# Editing an antibody Fv against an Actinomycetes transcriptional regulator

The starting design is an antibody Fv whose heavy- and light-chain loops rest on neighbouring surfaces of a transcriptional regulator from Actinomycetes. The target sequence may represent just one domain of that protein. All structures and outcomes here are computed predictions, and none has been tested experimentally.

Target: MATDGFDPVIHPPPVLRICAFLEPVREEDFVALRDLLGTSDSTLNHQLETLAAAHYIDQWRFKRMGRNTVRIALSASGRRAFRAHLAALERLVEATPEQRSRNA

Starting design: VH: QVQLVQSGAEVKKPGASVKVSCKASGYTSTDDKVHWVRQAPGQGLEWMGNIEFEDGYANYAEKFKNRVTMTRDTSISTAYMELSRLRSDDTAVYYCARTNGSLYKFYWGQGTLVTVSS VL: DIVMTQSPLSLPVTPGEPASISCRSSQNLLDLFGKINLEWYLQKPGQSPQLLIYKVSNRFSGVPDRFSGSGSGTDFTLKISRVEAEDVGVYYCFQSEFSPGTFGQGTKVEIK

Co-folded model of the target and the binder:
């Protein structure tokens, strides 16, 4: 199906954007991600909690030079789900004009 | 029901390497992480690192980072831990522990005794 | 690395009596979402470790209700309401909030 792999947890634009920023890297600092997105701590935290509830991210802390740094990464499940979601969107785009003309 | 079966006991000389295997039978999730934990005789548990089974990405404790390599073979549901430049204080039982999806480390192998002596 | 400190290290008990094991972390373990990734394991003599408690207070499937976990921040406790002979072994706490994950030193529970 063209929509196999579509993921409603990932699809909302703020969450989709988070996944897009995290996908090319192994991990990212919370502060860096917040600044890239141009958002607040509380807004980003809420969006990450949505991903965490789906088991799509891992978070952990480092202690570095007496400071705690919060790190975020897409989990293996999250990377797979994001890539499946993108593939589902691609299939939708490919299927609509070409498949309709063949069936007509 | 998942069962983890590790490779057998090994005796090694200082400076050698050892590779311990950990094979899962039964259902496993693609979200699995495989942790390696060792226990020297009469001592507590020490986390060495883990590997994400799906993509093979490994995280190592700093103490072992330069001597340990964790790998896996998804076709046979097996994880490996290789420890190089062995010293006598590497004598320990080495355990693998595997999650099942979002579950915590509740599948444990039987342990593999590695003895390092000259 | 986060140091997990258990107390006591040796705990002789009389069967039927309560037991309590303390675990203290060198850093607050509260994560971004208000959760704490703290686990308790039991290693019975000659056996592999087995999970008892996850996320501070949740009993793993099949763990008797005489086991309970509690705590917050840096201080955590495992309680056994009535110790049975099968409860002997070494108990470990484990944190995975900070990389790398770290175990406590262990508390050996044995029958007097």
């Amino acid at each position: 199906m063209a929509t196999d792999g579509f993921d409603p947890v990932i699809h909302p634009p703020p969450v989709l954007r988070i996944c897009a920023f995290l996908e090319p890297v192994r991990e990212e600092d919370f502060v860096a991600l917040r600044d890239l997105l141009g958002t607040s701590d509380s807004t980003l935290n809420h969006q990450l909690e949505t991903l965490a509830a789906a088991h799509y991210i891992d978070q952990w802390r480092f202690k570095r030079m007496g400071r705690n740094t919060v790190r975020i990464a897409l989990s293996a499940s999250g990377r797979r789900a994001f890539r499946a979601h993108l593939a589902a969107l691609e299939r939708l785009v490919e299927a609509t004009p070409e498949q309709r003309s063949r069936n007509a | 029901q998942v069962q983890l079966v590790q490779s057998g006991a090994e005796v090694k000389k200082p400076g050698a390497s050892v590779k311990v295997s950990c094979k899962a039978s039964g259902y496993t999730s693609t979200d699995d992480k495989v942790h390696w934990v060792r226990q020297a005789p009469g001592q507590g548990l020490e986390w060495m690192g883990n590997i994400e089974f799906e993509d093979g990405y490994a995280n190592y404790a700093e103490k072992f980072k330069n001597r340990v390599t964790m790998t896996r073979d998804t076709s046979i549901s097996t994880a490996y831990m290789e420890l190089s430049r062995l010293r006598s204080d590497d004598t320990a039982v080495y355990y693998c522990a595997r999650t099942n999806g979002s579950l915590y480390k509740f599948y444990w192998g039987q342990g593999t005794l590695v003895t390092v002596s000259s | 690395d986060i140091v997990m400190t258990q107390s006591p290290l040796s705990l002789p008990v009389t069967p039927g009596e309560p037991a309590s094991i303390s675990c203290r972390s060198s850093q607050n373990l509260l994560d971004l979402f208000g959760k704490i990734n703290l686990e308790w394991y039991l290693q019975k003599p000659g056996q592999s470790p087995q999970l008892l408690i996850y996320k501070v207070s949740n009993r793993f499937s099949g763990v008797p209700d005489r086991f309970s976990g509690s705590g917050s921040g840096t201080d955590f406790t495992l309680k056994i309401s009535r110790v049975e002979a099968e409860d002997v072994g070494v108990y470990y706490c484990f944190q995975s909030e900070f990389s790398p994950g770290t175990f406590g030193q262990g508390t050996k529970v044995e029958i007097k």

Binder residues carry H: for the heavy chain or L: for the light chain, while target residues have no prefix. Numbering is sequential along each chain, not by an antibody scheme.

CDR-L3 runs along a target strand, where L:Glu97 and L:Ser99 make backbone hydrogen bonds with Arg61. L:Glu97 also forms a salt bridge with that arginine, and L:Phe98 lies against Arg61, Phe62 and Asn68. In CDR-L1, L:Leu32 meets Phe30 and Asn45, while L:Phe33 covers Leu48, Glu49, Ala52 and Ile57.

The heavy chain relies more on charge. H:Asp31 and H:Glu54 pair with Arg80, H:Asp55 with Arg26, and H:Lys33 with Asp58, which also has the like-charged H:Glu52 nearby. Each step edits the current lead, the best design so far, and is judged against it.

## Step 1: L:p.Ser99Ile

What happens when this CDR-L3 serine becomes isoleucine? The edit is predicted to weaken binding, and the starting design remains the current lead.

L:Ser99 bonds to target Arg61 through its backbone. The variant has no reliable pose, so its contacts cannot be read. One possibility is that isoleucine, which branches right beside the backbone, fits this close approach poorly.

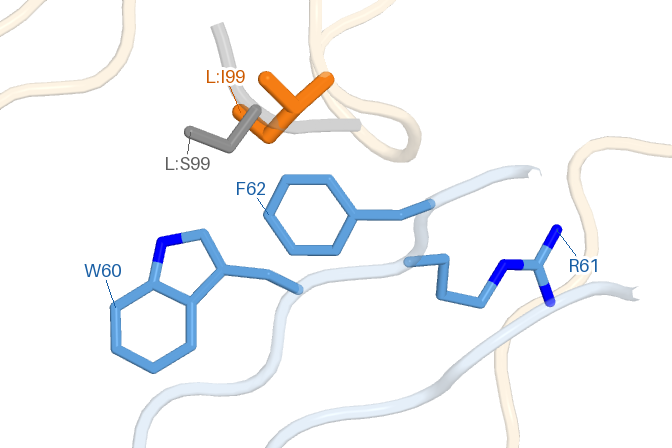
L:p.Ser99Ile beside target Trp60, Arg61 and Phe62, with the old side chain gray, the new one orange and the target's residues blue. These views use one predicted model apiece and draw its polar contacts as dashes; some don't hold up in repeat predictions, and the text doesn't count them.

## Step 2: L:p.Leu32Asp

How does aspartate fare in place of this CDR-L1 leucine? Binding is predicted to weaken sharply, and the edit is dropped.

L:Leu32 nestles against target Phe30 and Asn45, with a backbone hydrogen bond to the latter. With aspartate, the complex cannot be placed with confidence. The likely cost is trading hydrophobic contact for a charge that would have to shed water beside an aromatic ring.

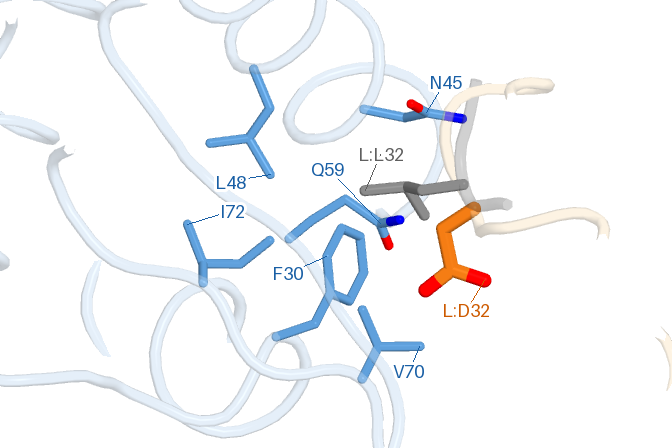
L:p.Leu32Asp laid onto the earlier design's pose, among target Phe30, Asn45, Leu48, Gln59, Val70 and Ile72.

## Step 3: L:p.Ser99Arg

What does arginine do at position 99 of CDR-L3? It is predicted to strengthen binding greatly, and this variant becomes the current lead.

L:Arg99 keeps serine's backbone pairing with target Arg61 and adds contact with Trp60. Elsewhere, L:Leu32 gains a backbone hydrogen bond to Gln59. A long, flexible side chain can plausibly lie along the tryptophan ring without crowding the paired backbones. No salt bridge appears for the new arginine, so reach may matter more than charge.

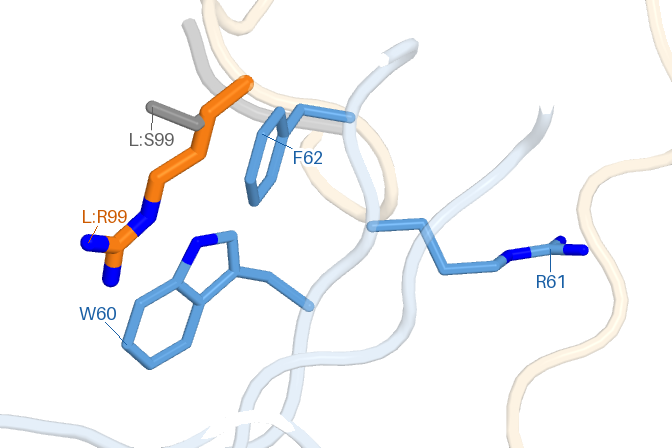
L:p.Ser99Arg with target Trp60, Arg61 and Phe62.

## Step 4: L:p.Phe98Arg

And arginine at the neighbouring CDR-L3 position? Here the prediction is much weaker binding, so the current lead stands.

L:Phe98 presents a flat ring to target Arg61, Phe62 and Asn68. The variant yields no trustworthy pose. Losing the ring and bringing a positive charge near Arg61 and Lys63 could both contribute.

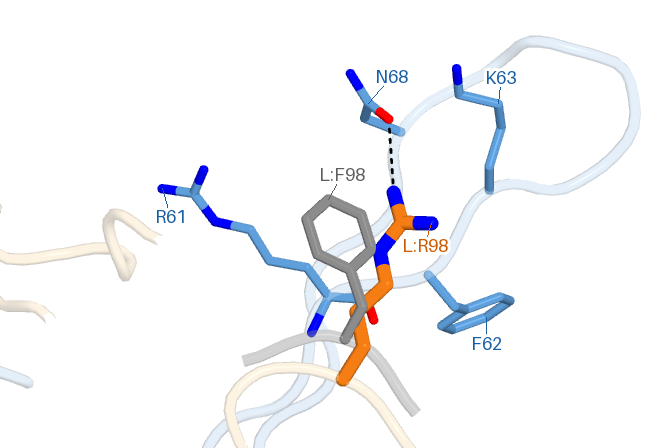
L:p.Phe98Arg with target Arg61, Phe62, Lys63 and Asn68.

## Step 5: L:p.Phe98Trp

How does tryptophan compare with phenylalanine here? Predicted binding strengthens, and L:Trp98 joins L:Arg99 in the current lead.

The larger ring retains target Arg61, Phe62 and Asn68 and extends to Lys63. Meanwhile, L:Asn28 loses its backbone hydrogen bond to Arg61, and L:Asp31 its contact with Gln59. A broader aromatic face, suited to the long side chains of arginine and lysine, seems to outweigh those losses.

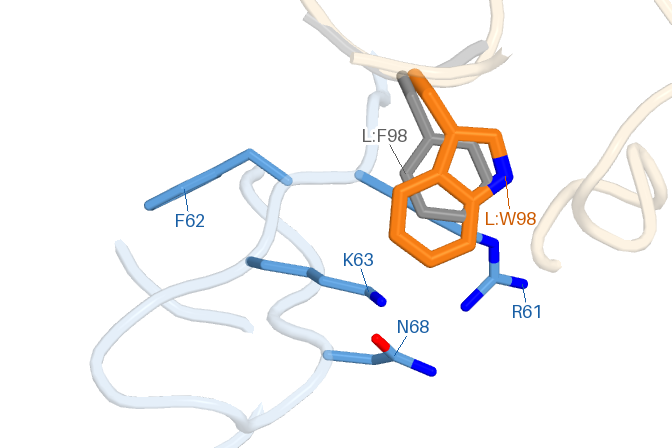
L:p.Phe98Trp with target Arg61, Phe62, Lys63 and Asn68.

## Step 6: H:p.Tyr57Trp

What follows from enlarging this aromatic residue in CDR-H2? Binding is predicted to stay about the same, and tyrosine is kept.

Either ring rests on Arg26 in a target loop. With tryptophan, the salt bridge from H:Asp55 to Arg26 disappears, as does the contact between H:Ser102 and target His55. Those interactions may contribute little, or the larger ring may compensate for them.

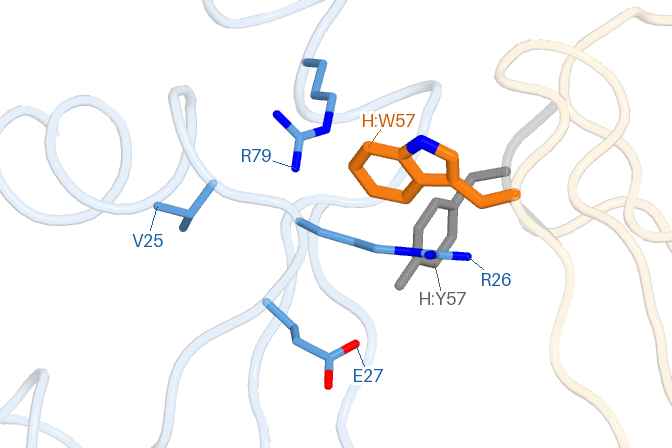
H:p.Tyr57Trp near target Val25, Arg26, Glu27 and Arg79.

## Step 7: H:p.Thr30Glu

Does a negative charge at this CDR-H1 position matter? The edit leaves predicted binding essentially unchanged and is not carried forward.

Neither threonine nor glutamate makes a lasting contact with the target in this design, so the added charge apparently finds no partner.

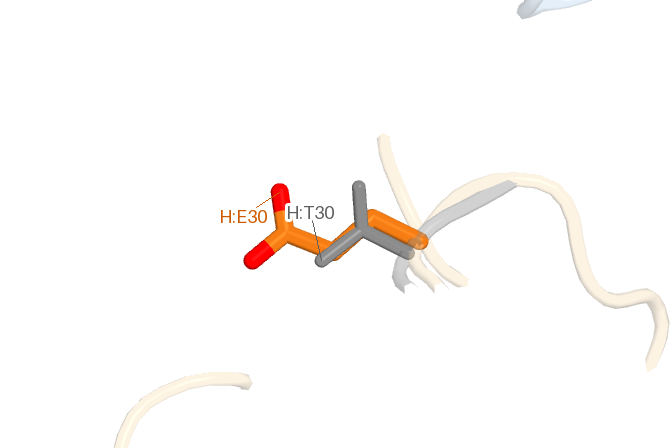
H:p.Thr30Glu, with no target residue close enough to be drawn.

## Step 8: L:p.Leu32Val

What if the CDR-L1 leucine is shortened to valine? This is predicted to weaken binding, so leucine stays.

In the current lead, L:Leu32 touches target Phe30, Gln59 and Val70 and makes backbone hydrogen bonds to Asn45 and Gln59. Valine preserves all of this except the contact with Phe30. Together with the aspartate result, that suggests the site needs a hydrophobic side chain long enough to reach the ring.

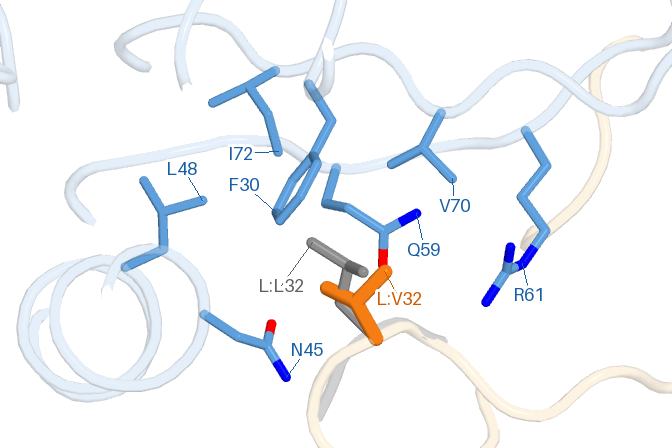
L:p.Leu32Val among target Phe30, Asn45, Leu48, Gln59, Val70 and Ile72.

## Step 9: H:p.Asp55Leu

What comes of exchanging this CDR-H2 aspartate for leucine? The exchange is predicted to strengthen binding and enters the current lead.

Aspartate's salt bridge with target Arg26 gives way to leucine's contacts with Ala76 and Arg79 on a helix. CDR-H1 also engages that helix: H:Thr30 now touches Ala76 and Arg80, and H:Asp31 hydrogen-bonds to the backbone of Ala76. Covering the alanine and the nonpolar stretch of an arginine is probably worth more here than a charge pair that competes with water.

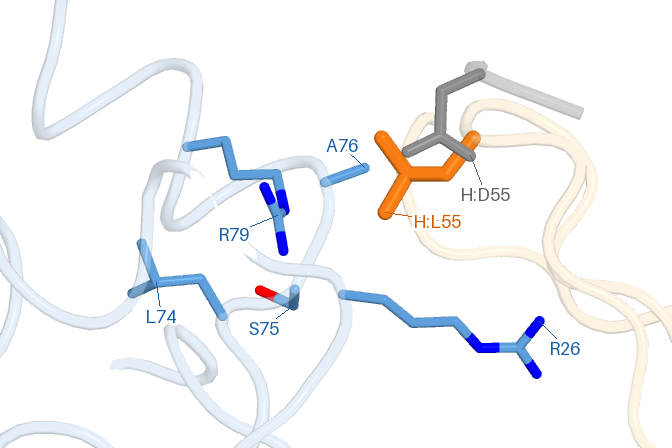
H:p.Asp55Leu with target Arg26, Leu74, Ser75, Ala76 and Arg79.

## Step 10: L:p.Arg99Gln

What is the effect of uncharged glutamine at this CDR-L3 position? Little change in binding is predicted, and the current lead keeps arginine.

Glutamine maintains the backbone pairing with target Arg61 and the contact with Trp60, adding a hydrogen bond to the tryptophan. A positive charge therefore looks dispensable, and the extra bond brings no evident net gain.

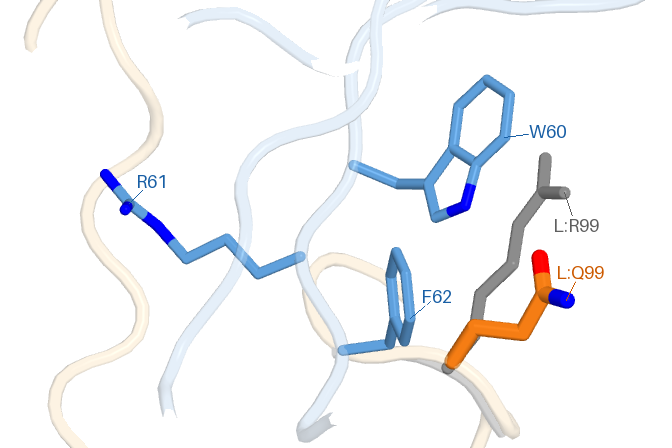
L:p.Arg99Gln with target Trp60, Arg61 and Phe62.

## Step 11: H:p.Asp31Asn

How does the design respond when this CDR-H1 acid becomes an amide? Predicted binding holds roughly level, so aspartate remains.

H:Asp31 now hydrogen-bonds to the backbone of target Ala76 and Ser77 and to the serine side chain. Asparagine keeps these bonds and adds one to the His55 backbone, but sits less snugly on Ser77. H:Thr30 also loses contact with Arg80, and L:Phe33 with Ile57. Hydrogen bonding seems to matter more than charge at this position.

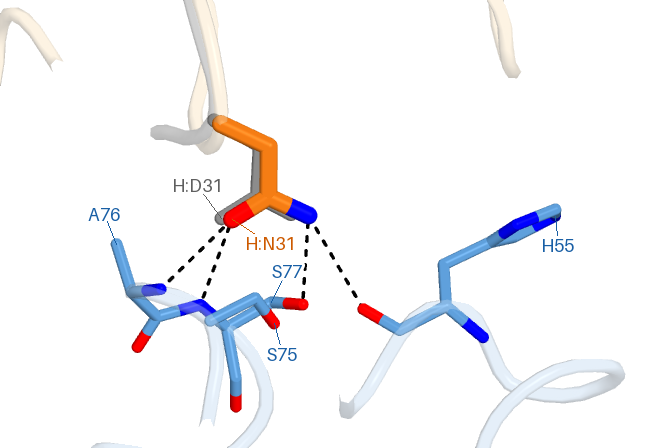
H:p.Asp31Asn with target His55, Ser75, Ala76 and Ser77.

## Step 12: H:p.Tyr57Trp

What does this CDR-H2 tryptophan do now that H:Leu55 is nearby? Again binding is predicted to be about the same, and the edit is set aside.

Tryptophan rests on target Arg26, as tyrosine does, and now reaches Arg79 too. The contacts do not explain why the added reach earns nothing.

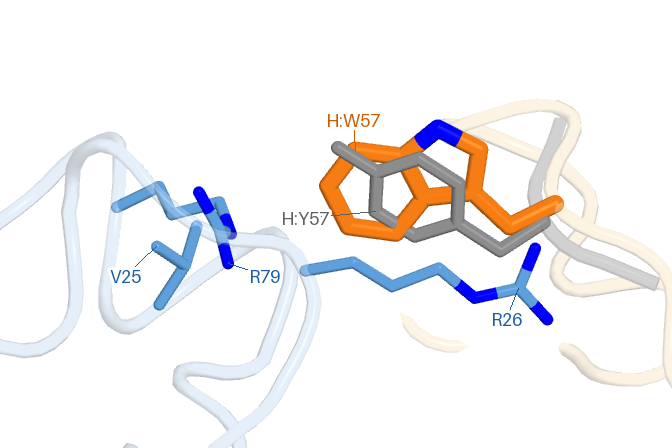
H:p.Tyr57Trp near target Val25, Arg26 and Arg79.

## Step 13: L:p.Trp98Tyr

How does tyrosine compare with tryptophan in CDR-L3? The two are predicted to bind about equally, and tryptophan stays.

In the current lead, L:Trp98 contacts target Arg61, Phe62 and Asn68, though no longer Lys63. Tyrosine touches all of these, including Lys63, and hydrogen-bonds to Asn68. Its polar tip may make up for its smaller ring.

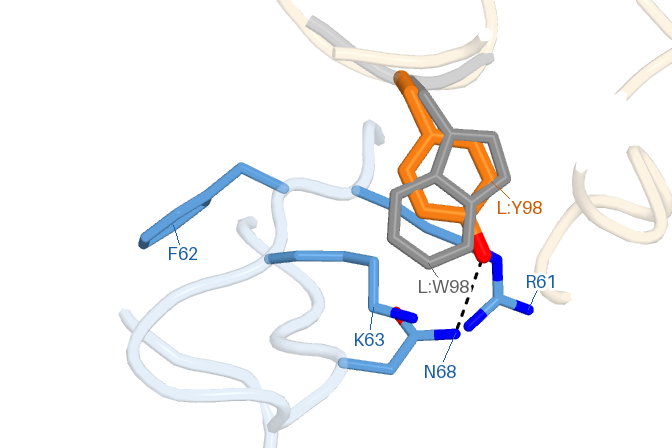
L:p.Trp98Tyr with target Arg61, Phe62, Lys63 and Asn68.

## Step 14: H:p.Ala58Val

Does extra bulk at this CDR-H2 position make a difference? No appreciable shift in binding is predicted, and alanine is retained.

Both residues hydrogen-bond to target Arg26 through their backbone. Valine's additional methyl groups make no new target contact, which probably accounts for the tie.

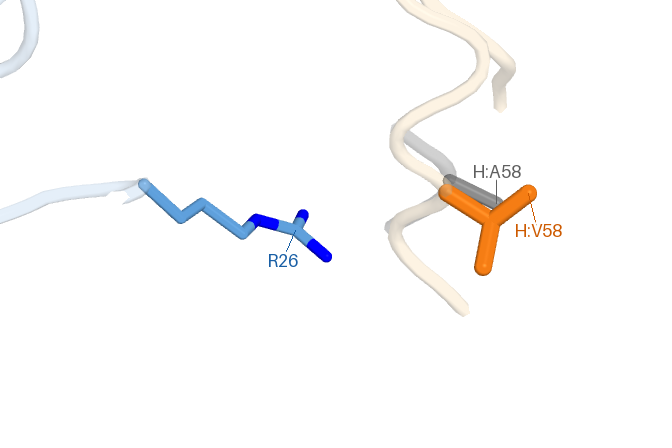
H:p.Ala58Val beside target Arg26.

## Step 15: L:p.Arg99Leu

What happens with leucine in place of the CDR-L3 arginine? Binding is predicted to remain much as it is, leaving the current lead in place.

Leucine also lies against target Trp60 and preserves the backbone pairing with Arg61. Arginine, glutamine and leucine differ in polarity, but all extend beyond serine and none branches at the first side-chain carbon. Isoleucine does branch there, which may explain its result, although it is tested only in the starting design.

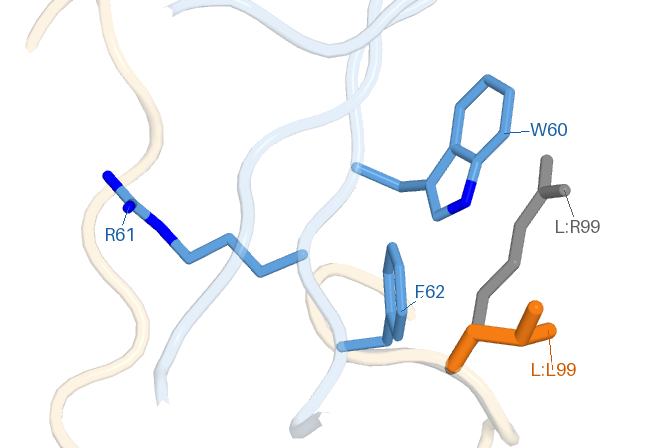
L:p.Arg99Leu with target Trp60, Arg61 and Phe62.

## The resulting design

The best design overall carries L:p.Ser99Arg, L:p.Phe98Trp and H:p.Asp55Leu. It is predicted to bind far more strongly than the starting design, with a confidently modelled interface.

Final design: VH: QVQLVQSGAEVKKPGASVKVSCKASGYTSTDDKVHWVRQAPGQGLEWMGNIEFELGYANYAEKFKNRVTMTRDTSISTAYMELSRLRSDDTAVYYCARTNGSLYKFYWGQGTLVTVSS VL: DIVMTQSPLSLPVTPGEPASISCRSSQNLLDLFGKINLEWYLQKPGQSPQLLIYKVSNRFSGVPDRFSGSGSGTDFTLKISRVEAEDVGVYYCFQSEWRPGTFGQGTKVEIK

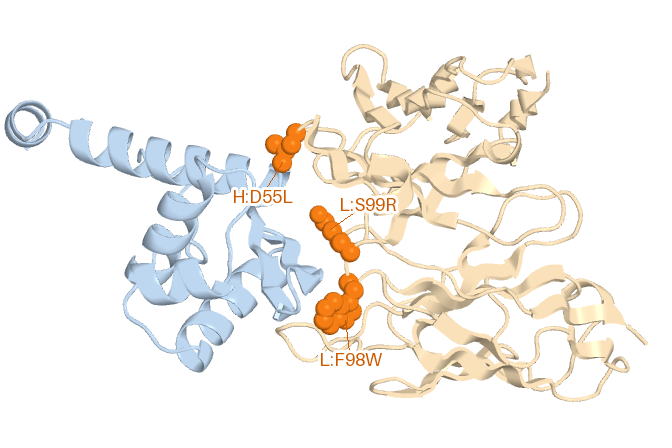
The whole final complex, with the target pale blue, the binder pale orange and the side chains that differ from the start as orange spheres.

## What this target wants from a binder

The predictions favor CDR-L3 backbone pairing with target Arg61, supported by well-fitted side chains. L:98 suits an aromatic ring, with tryptophan ahead of phenylalanine and tyrosine comparable to tryptophan. L:99 suits a side chain that reaches Trp60 without branching beside the backbone, such as arginine, glutamine or leucine.

Leucine is favored at L:32, where it reaches Phe30, and at H:55, where it covers Ala76 and Arg79. H:31 accepts either aspartate or asparagine for hydrogen bonding, while extra bulk at H:57 or H:58 offers no clear benefit. The nonpolar contacts of L:Phe33 and the salt bridges from L:Glu97 to Arg61, H:Lys33 to Asp58 and H:Glu54 to Arg80 persist, though no step tests them directly.

The predictions argue against aspartate or the shorter valine at L:32, arginine at L:98 and isoleucine at L:99. Overall, they favor close-fitting nonpolar contact around the paired backbone over added charge.